# Nanobody substitutions against a DUF2958 domain-containing protein

The target was a DUF2958 domain-containing protein from Bacteroidales.

Target sequence: MITSELQKRLADYPLYSQDGKHKDALCIAVFYLGNIRWYIMEGQQEGNDFTLYGIVTGLQETEYGYQSVTEMESITYDASEYGLGTLRIEQDKDFKPCTLAEIEDAELQAFLSRLYDKD

Starting nanobody, numbered sequentially rather than by an antibody scheme: QVQLQESGGGLVQAGGSLRLSCTTSGFLSKNAYISWFRQAPGEEREFVGAINVNSGRTDYADSVEGRFTISRDNAKNTFYLQMNSLKTEDTAVYYCARIEVDFTGGRPYIINKVWGQGTQVTVSS

Folding the sequences together gives this model.
Amino acid sequence: MITSELQKRLADYPLYSQDGKHKDALCIAVFYLGNIRWYIMEGQQEGNDFTLYGIVTGLQETEYGYQSVTEMESITYDASEYGLGTLRIEQDKDFKPCTLAEIEDAELQAFLSRLYDKD
Amino acid sequence: QVQLQESGGGLVQAGGSLRLSCTTSGFLSKNAYISWFRQAPGEEREFVGAINVNSGRTDYADSVEGRFTISRDNAKNTFYLQMNSLKTEDTAVYYCARIEVDFTGGRPYIINKVWGQGTQVTVSS
């Protein structure tokens, strides 16, 4: 899940490094499973694991959260009955880093507006 | 409207190689997989392997792992099944399918599935 290239990129964005940037925080990588998205802004090594920080969309609620890479890698589904083998969380290989405000995800933008665009 | 067309089937000797193509039309979302199946006479359709259309991650049935490889030509929206070290038990009609998946409550469900027409592969001893 964490490639050498991604790990190098996240070295510049450890946990808490983008506090206060709100919508201007840089999204470094996107992971997905079906319609679920993990928009990752920060990450760092913690013990024998790697911790990512970002926003998750596509579940019942959109939330900021910390994610264990070990836990994310453990999420598998045997989809043999659907003809897919094993489903796993994937990295979006087409994603190029951009700010949260620039991401084309209506659920994400509604969440950001709700948090930050108050009168 | 998604359409799939397989090609590249034929007769090949055991130990030989063959490359199948699956050309798809229409939009391919991140949720989409191109899957290969095969069906021998009198048998049920068997999963061979799949590729996620965005990430490129592949997964294979144990019976073909190490011998078969799925790849994509991004310029042509075409997916390949490279079959090496073919055995007589690989003889079947091979199908590609486009399958789109979503998740609700931690469970996957199929939002779209389209089958190709199939292409015959015959491996002679």

All structures and changes in binding described here were computed, and none was checked by experiment.

## Y33F, S35N, R57Y and D59Y

The first candidate combined Y33F and S35N in CDR1 with R57Y and D59Y in CDR2, and was predicted to destabilize the complex severely relative to the starting nanobody. Originally, binder Y33 lay against target L84 and L87, and binder S35 hydrogen-bonded to the backbone of target G83. Binder R57 and D59 bonded to the backbone of target T86, and the arginine formed a salt bridge with target E90. The candidate could not be placed reliably, so the loss of those polar contacts was only a plausible cause.

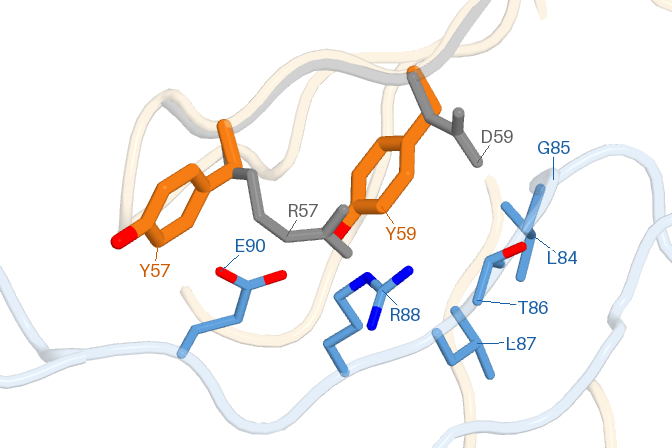
D59Y and R57Y overlaid on the earlier pose near target T86, R88 and E90, with old side chains in gray, new ones in orange and target residues in blue. These views use one predicted model apiece and draw its polar contacts as dashes; some don't hold up in repeat predictions, and the text doesn't count them.

## K30V and R57E

Pairing K30V in CDR1 with R57E was also predicted to be strongly destabilizing. Binder K30 had rested on target Y32 and formed a salt bridge with target D92. Valine cannot make that bridge, and glutamate at binder position 57 would probably repel target E90. No dependable structure was available to check either idea.

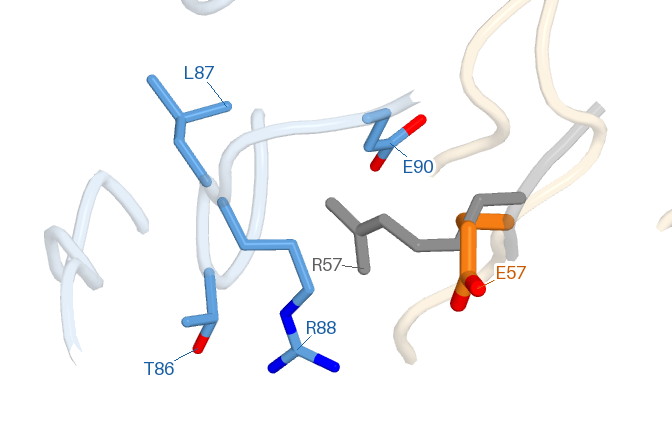
R57E beside target T86, L87, R88 and E90.

## P108W

The CDR3 substitution P108W was predicted to stabilize the complex. Proline had touched target Y77 and L87, and tryptophan kept both while reaching target A79, Y82 and L84. The broad indole ring probably covered more of this largely nonpolar patch. Other contacts appeared too, including binder F47 with target S80 and binder F103 with target Y77. This candidate became the current lead.

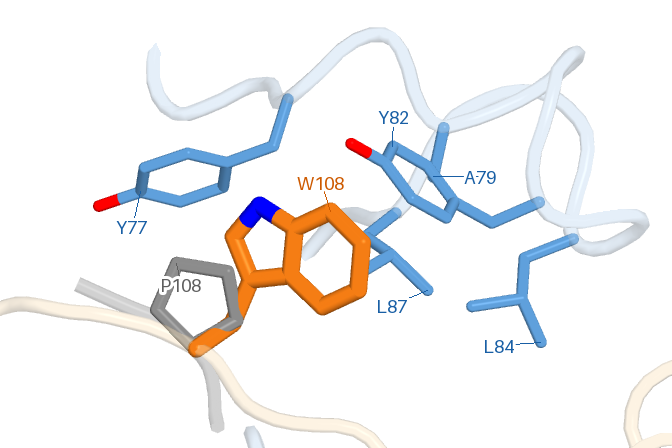
P108W among target Y77, A79, Y82, L84 and L87.

## N54S, S55V, R57M and D59L

Changing CDR2 with N54S, S55V, R57M and D59L was predicted to destabilize the complex greatly. In the current lead, binder N54 hydrogen-bonded to target Y32, D92, D94 and the K93 backbone. Binder S55 and R57 engaged target E90, and binder D59 bonded to target T86. The mostly nonpolar replacements could presumably sustain little of this network, although no trustworthy pose emerged.

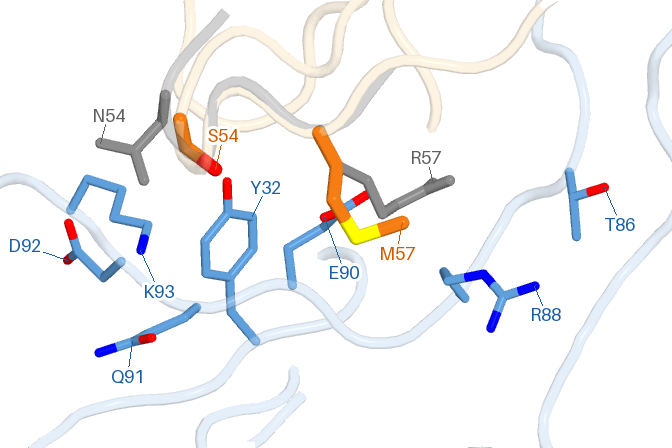
N54S and R57M superimposed on the earlier pose, with target Y32, T86, E90 and D92.

## R57K

On its own, R57K was predicted to destabilize the complex. Lysine still touched target E90, but lacked arginine's salt bridge to it, the hydrogen bond to the target T86 backbone and the packing against target R88. Binder K30 also lost contact with target Y32. Positive charge alone seemed insufficient, perhaps because spanning these partners takes arginine's longer reach and multiple hydrogen-bond donors.

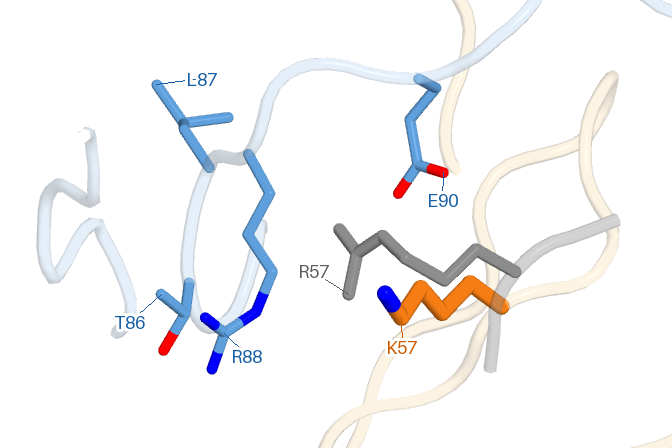
R57K next to target T86, L87, R88 and E90.

## K30Y and S55W

A large destabilization was predicted for K30Y with S55W. The substitutions removed the lysine that paired with target D92 and the serine hydroxyl that bonded to target E90. The aromatic rings may also have crowded the site, but the binding geometry was too uncertain to tell, and neither change was isolated.

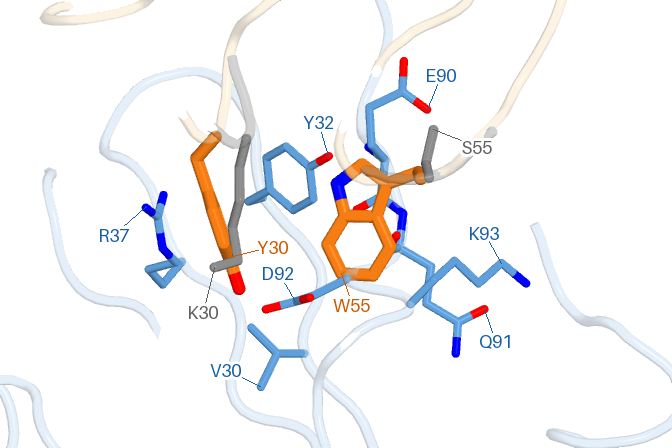
K30Y and S55W laid over the earlier pose, near target Y32, R37, E90 and D92.

## N54D and S55G

Together, N54D and S55G were predicted to destabilize the complex sharply. With no reliable pose, the explanation rested on chemistry. Aspartate lacks asparagine's amide donor and would bring a negative charge close to target D92 and D94, while glycine has no side chain to bond to target E90.

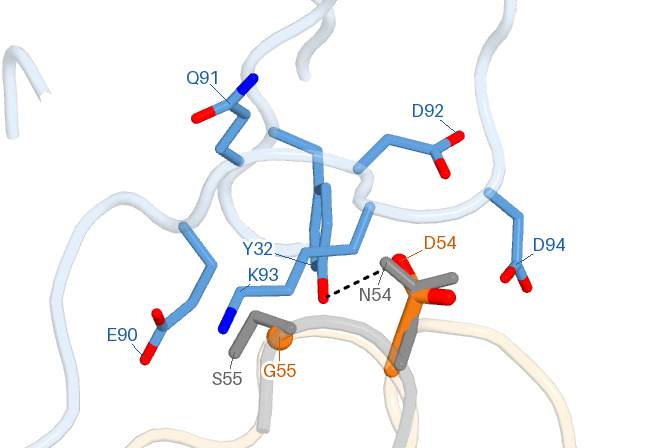
N54D and S55G with target Y32, E90, D92 and D94.

## N31V and N54R

The candidate carrying N31V in CDR1 and N54R in CDR2 was predicted to destabilize the complex. Binder N31 had touched target G34 and bonded to its backbone, whereas valine made no lasting contact. Binder R54 traded asparagine's hydrogen bonds for a salt bridge with target D92 and sat near the like charge of target R37. Either substitution could have contributed.

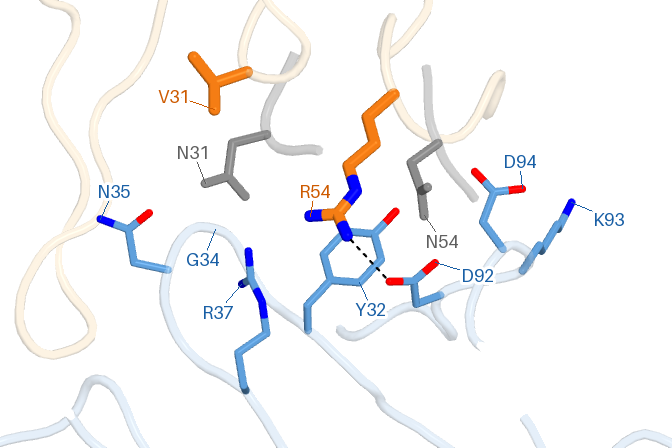
N54R and N31V alongside target Y32, G34, R37 and D92.

## N54R

Tested alone, N54R was again predicted to be destabilizing, so N31V was not needed for an unfavorable result. Arginine lay against target Y32 and paired with target D92, but the hydrogen bonds to target Y32, D94 and the K93 backbone disappeared. Binder K30 also lost its packing against the target. The salt bridge apparently did not repay the loss of asparagine's close fit.

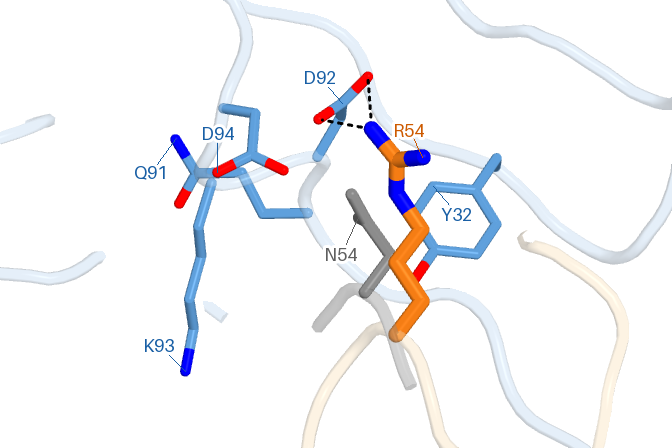
N54R near target Y32, D92, K93 and D94.

## N54Y

N54Y was likewise predicted to destabilize the complex. Tyrosine remained well connected, bonding to target D92, D94 and the K93 backbone, so its own contacts did not readily explain the result. It did lose the hydrogen bond to target Y32, and binder K30 and N31 lost their bonds to target Y32 and G34, respectively. Like arginine, the larger side chain may have disturbed neighboring CDR1.

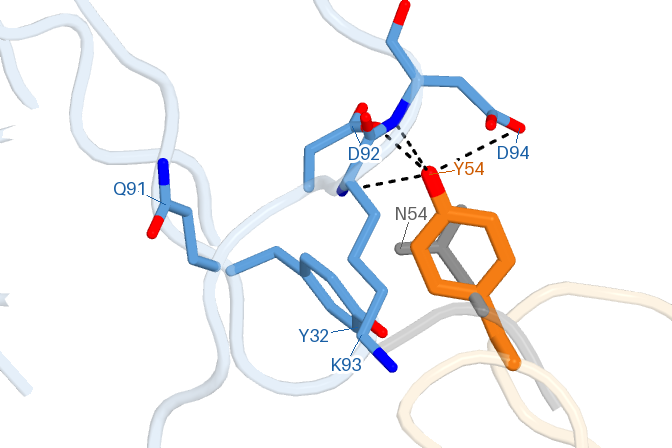
N54Y with target Y32, D92, K93 and D94.

## K30L, W108P, I110V and N112F

Combining K30L with the CDR3 substitutions W108P, I110V and N112F was predicted to stabilize the complex. Binder L30 gave up the salt bridge but nestled against target Y32, R37 and D92, where an uncharged chain may suit the mix of ring and opposing charges. The restored binder P108 covered less than tryptophan had, touching target Y77 and Y82 and bonding to the latter through its backbone. Binder V110 kept isoleucine's contact with target Y82, and binder position 112 had no persistent contact before or after.

No single substitution could be credited, and the result did not show that proline was preferable to tryptophan. All four were carried forward in the current lead.

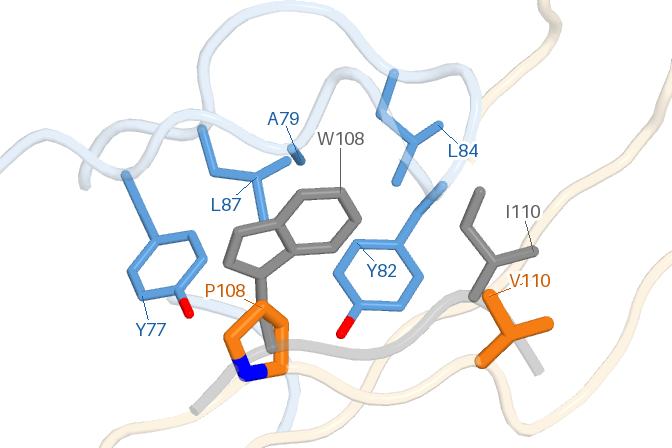
W108P and I110V beside target Y77, Y82, L84 and L87.

## L30N

L30N was predicted to destabilize the complex substantially. Asparagine formed a hydrogen bond to target D92 but gave up leucine's packing against target Y32, R37 and D92. Farther away, binder P108 lost hold of target Y82. This suggested that binder position 30 benefits from hydrocarbon surface, which both leucine and the stem of lysine supply.

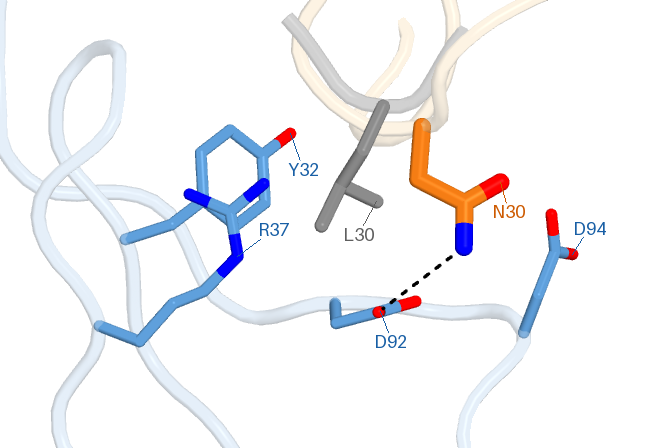
L30N among target Y32, R37, D92 and D94.

## T104V

T104V in CDR3 was predicted to leave the stability of the complex essentially unchanged. Neither threonine nor the similarly shaped valine touched the target consistently. Binder D102 lost its hydrogen bond to the backbone of target N35 without evident cost. The substitution was not kept.

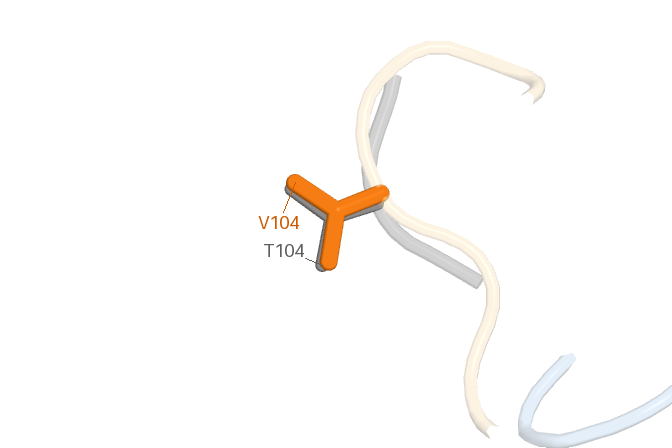
T104V, with no target residue close enough to be drawn.

## Y33F and I111A

Stabilization of the complex was predicted for Y33F in CDR1 with I111A in CDR3. Binder F33 retained tyrosine's contacts with target L84 and L87, and a ring without a hydroxyl may suit those leucines better. Binder position 111 made no stable target contact in either form, so any effect there was probably indirect. New packing joined binder N54, D59 and V101 to target Y32, G85 and L87, respectively. The two contributions could not be separated, and both substitutions entered the current lead.

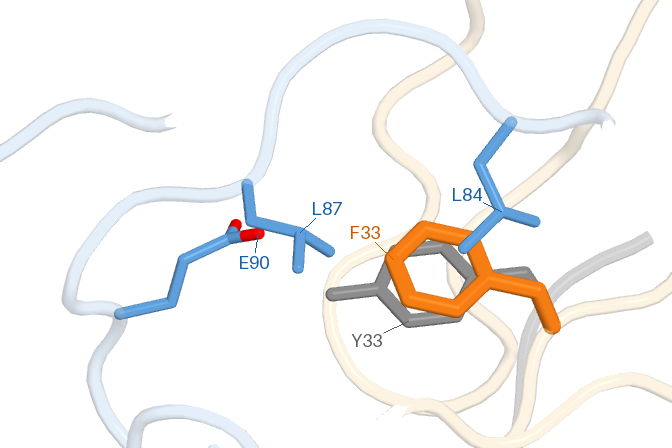
Y33F next to target L84, L87 and E90.

## N52M and F103W

N52M in CDR2 with F103W in CDR3 was predicted to destabilize the complex heavily. Binder N52 had hydrogen-bonded to target Y32 and E90, and methionine merely lay against them. Tryptophan kept most of phenylalanine's contacts, including target L33, I36 and L87, while exchanging target G34 for Y77. Binder V101, D102 and P108 also lost contacts. The missing hydrogen bonds, a disturbed CDR3 or both could have been responsible.

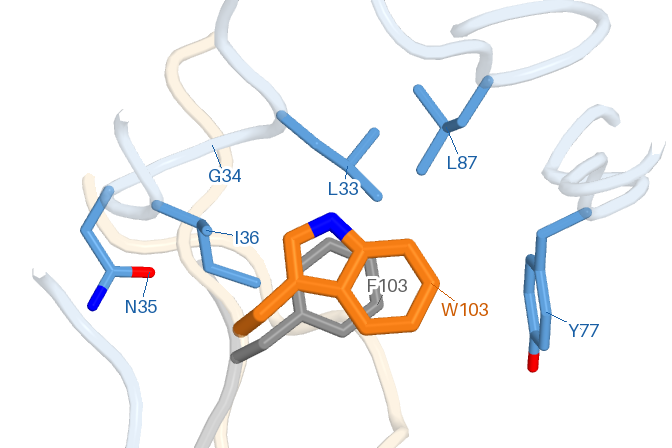
F103W with target L33, G34, I36, Y77 and L87.

## L30Y and A50L

The candidate with L30Y and A50L was predicted to destabilize the complex by a wide margin. Binder L30 had fitted against target Y32, R37 and D92, and the small A50 in binder CDR2 had touched target L84. Larger side chains might not fit at one or both sites, but no credible pose was obtained to show this.

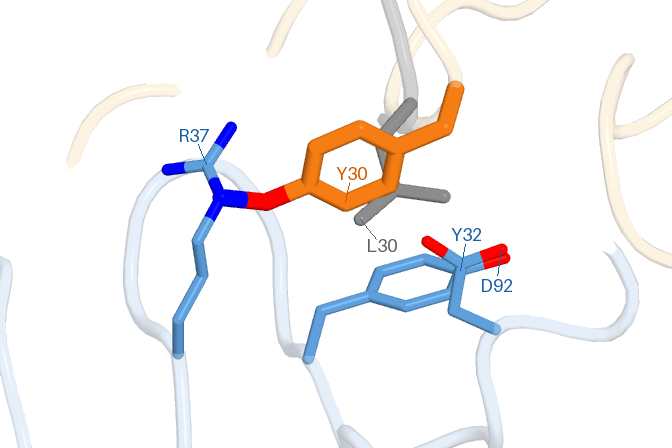
L30Y near target Y32, R37 and D92.

## N52H

The single substitution N52H was predicted to destabilize the complex strongly. Histidine kept the hydrogen bond to target Y32 but only touched target E90, to which asparagine had bonded. Nearby, binder N54 lost its bond and packing with target D92. The ring was probably too bulky to reproduce the amide's geometry without upsetting its neighbor.

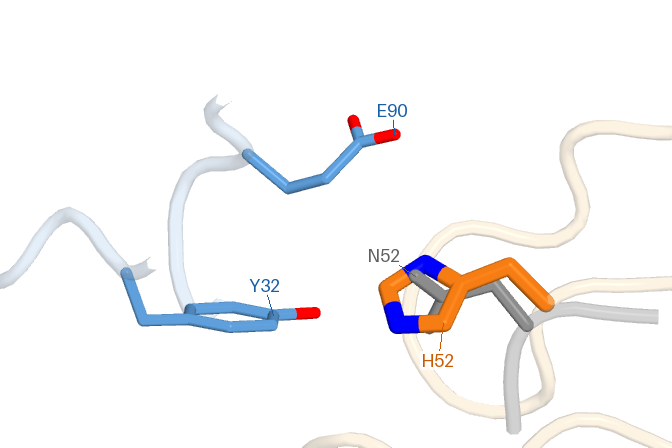
N52H beside target Y32 and E90.

## D59S, D102R, F103L and P108M

D59S in CDR2, combined with D102R, F103L and P108M in CDR3, was predicted to be severely destabilizing. Binder S59 lost aspartate's contacts with target G85 and T86 and only grazed target G83, while binder R102 lost the hold on target N35. Binder L103 touched only target I36 and I75. Binder M108 left target Y82 and spread over target L33, I75, T76, Y77 and L87.

The whole nanobody shifted, separating binder L30 from target Y32 and D92 and breaking the bond from binder S35 to the target G83 backbone. The new contacts apparently could not compensate, and the current lead was retained.

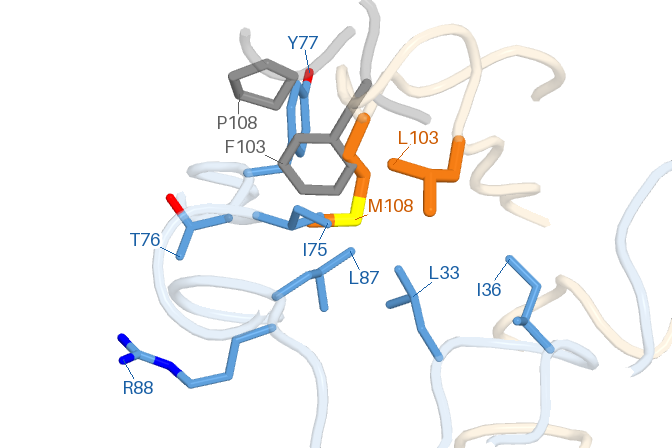
F103L and P108M near target L33, I36, I75, Y77 and L87, with the old binder laid onto the new pose.

## Final design

The best design was the lead established by Y33F and I111A. It differed from the start by K30L, Y33F, I110V, I111A and N112F, with position 108 back at proline. It was predicted to form a much more stable complex than the starting nanobody, and its interface was modelled with moderate confidence.

Final sequence: QVQLQESGGGLVQAGGSLRLSCTTSGFLSLNAFISWFRQAPGEEREFVGAINVNSGRTDYADSVEGRFTISRDNAKNTFYLQMNSLKTEDTAVYYCARIEVDFTGGRPYVAFKVWGQGTQVTVSS

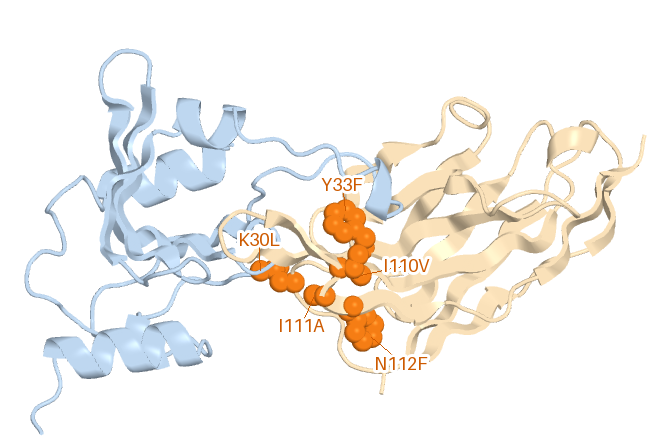
The whole final complex, with the target in pale blue, the binder in pale orange and side chains that differ from the start as orange spheres.

## What this target wants from a binder

The predictions favored a closely fitted polar CDR2 facing target Y32 and the acidic target residues E90, D92 and D94. Single substitutions supported asparagine at binder positions 52 and 54 and arginine at 57. Binder S55 and D59 added hydrogen bonds to target E90 and the T86 backbone, but were only changed in combinations.

Around this network, the predictions favored nonpolar packing. Leucine at binder position 30 suited the surface beside target Y32. Binder F33, F47, A50, I99 and V101 gathered around target L84, binder F103 contacted target L33, I36 and L87, and binder P108 and V110 met target Y82. Tryptophan at 108 was the only substitution predicted to stabilize the complex by itself, though it was never tried in the final background.

The predictions argued against larger side chains at binder positions 52 and 54, lysine at 57 and a short polar residue at 30. They also disfavored combinations that stripped CDR2 of hydrogen-bonding groups or placed acidic side chains beside the target's carboxylates. A new salt bridge or extra contacts did not, by themselves, ensure stronger predicted binding.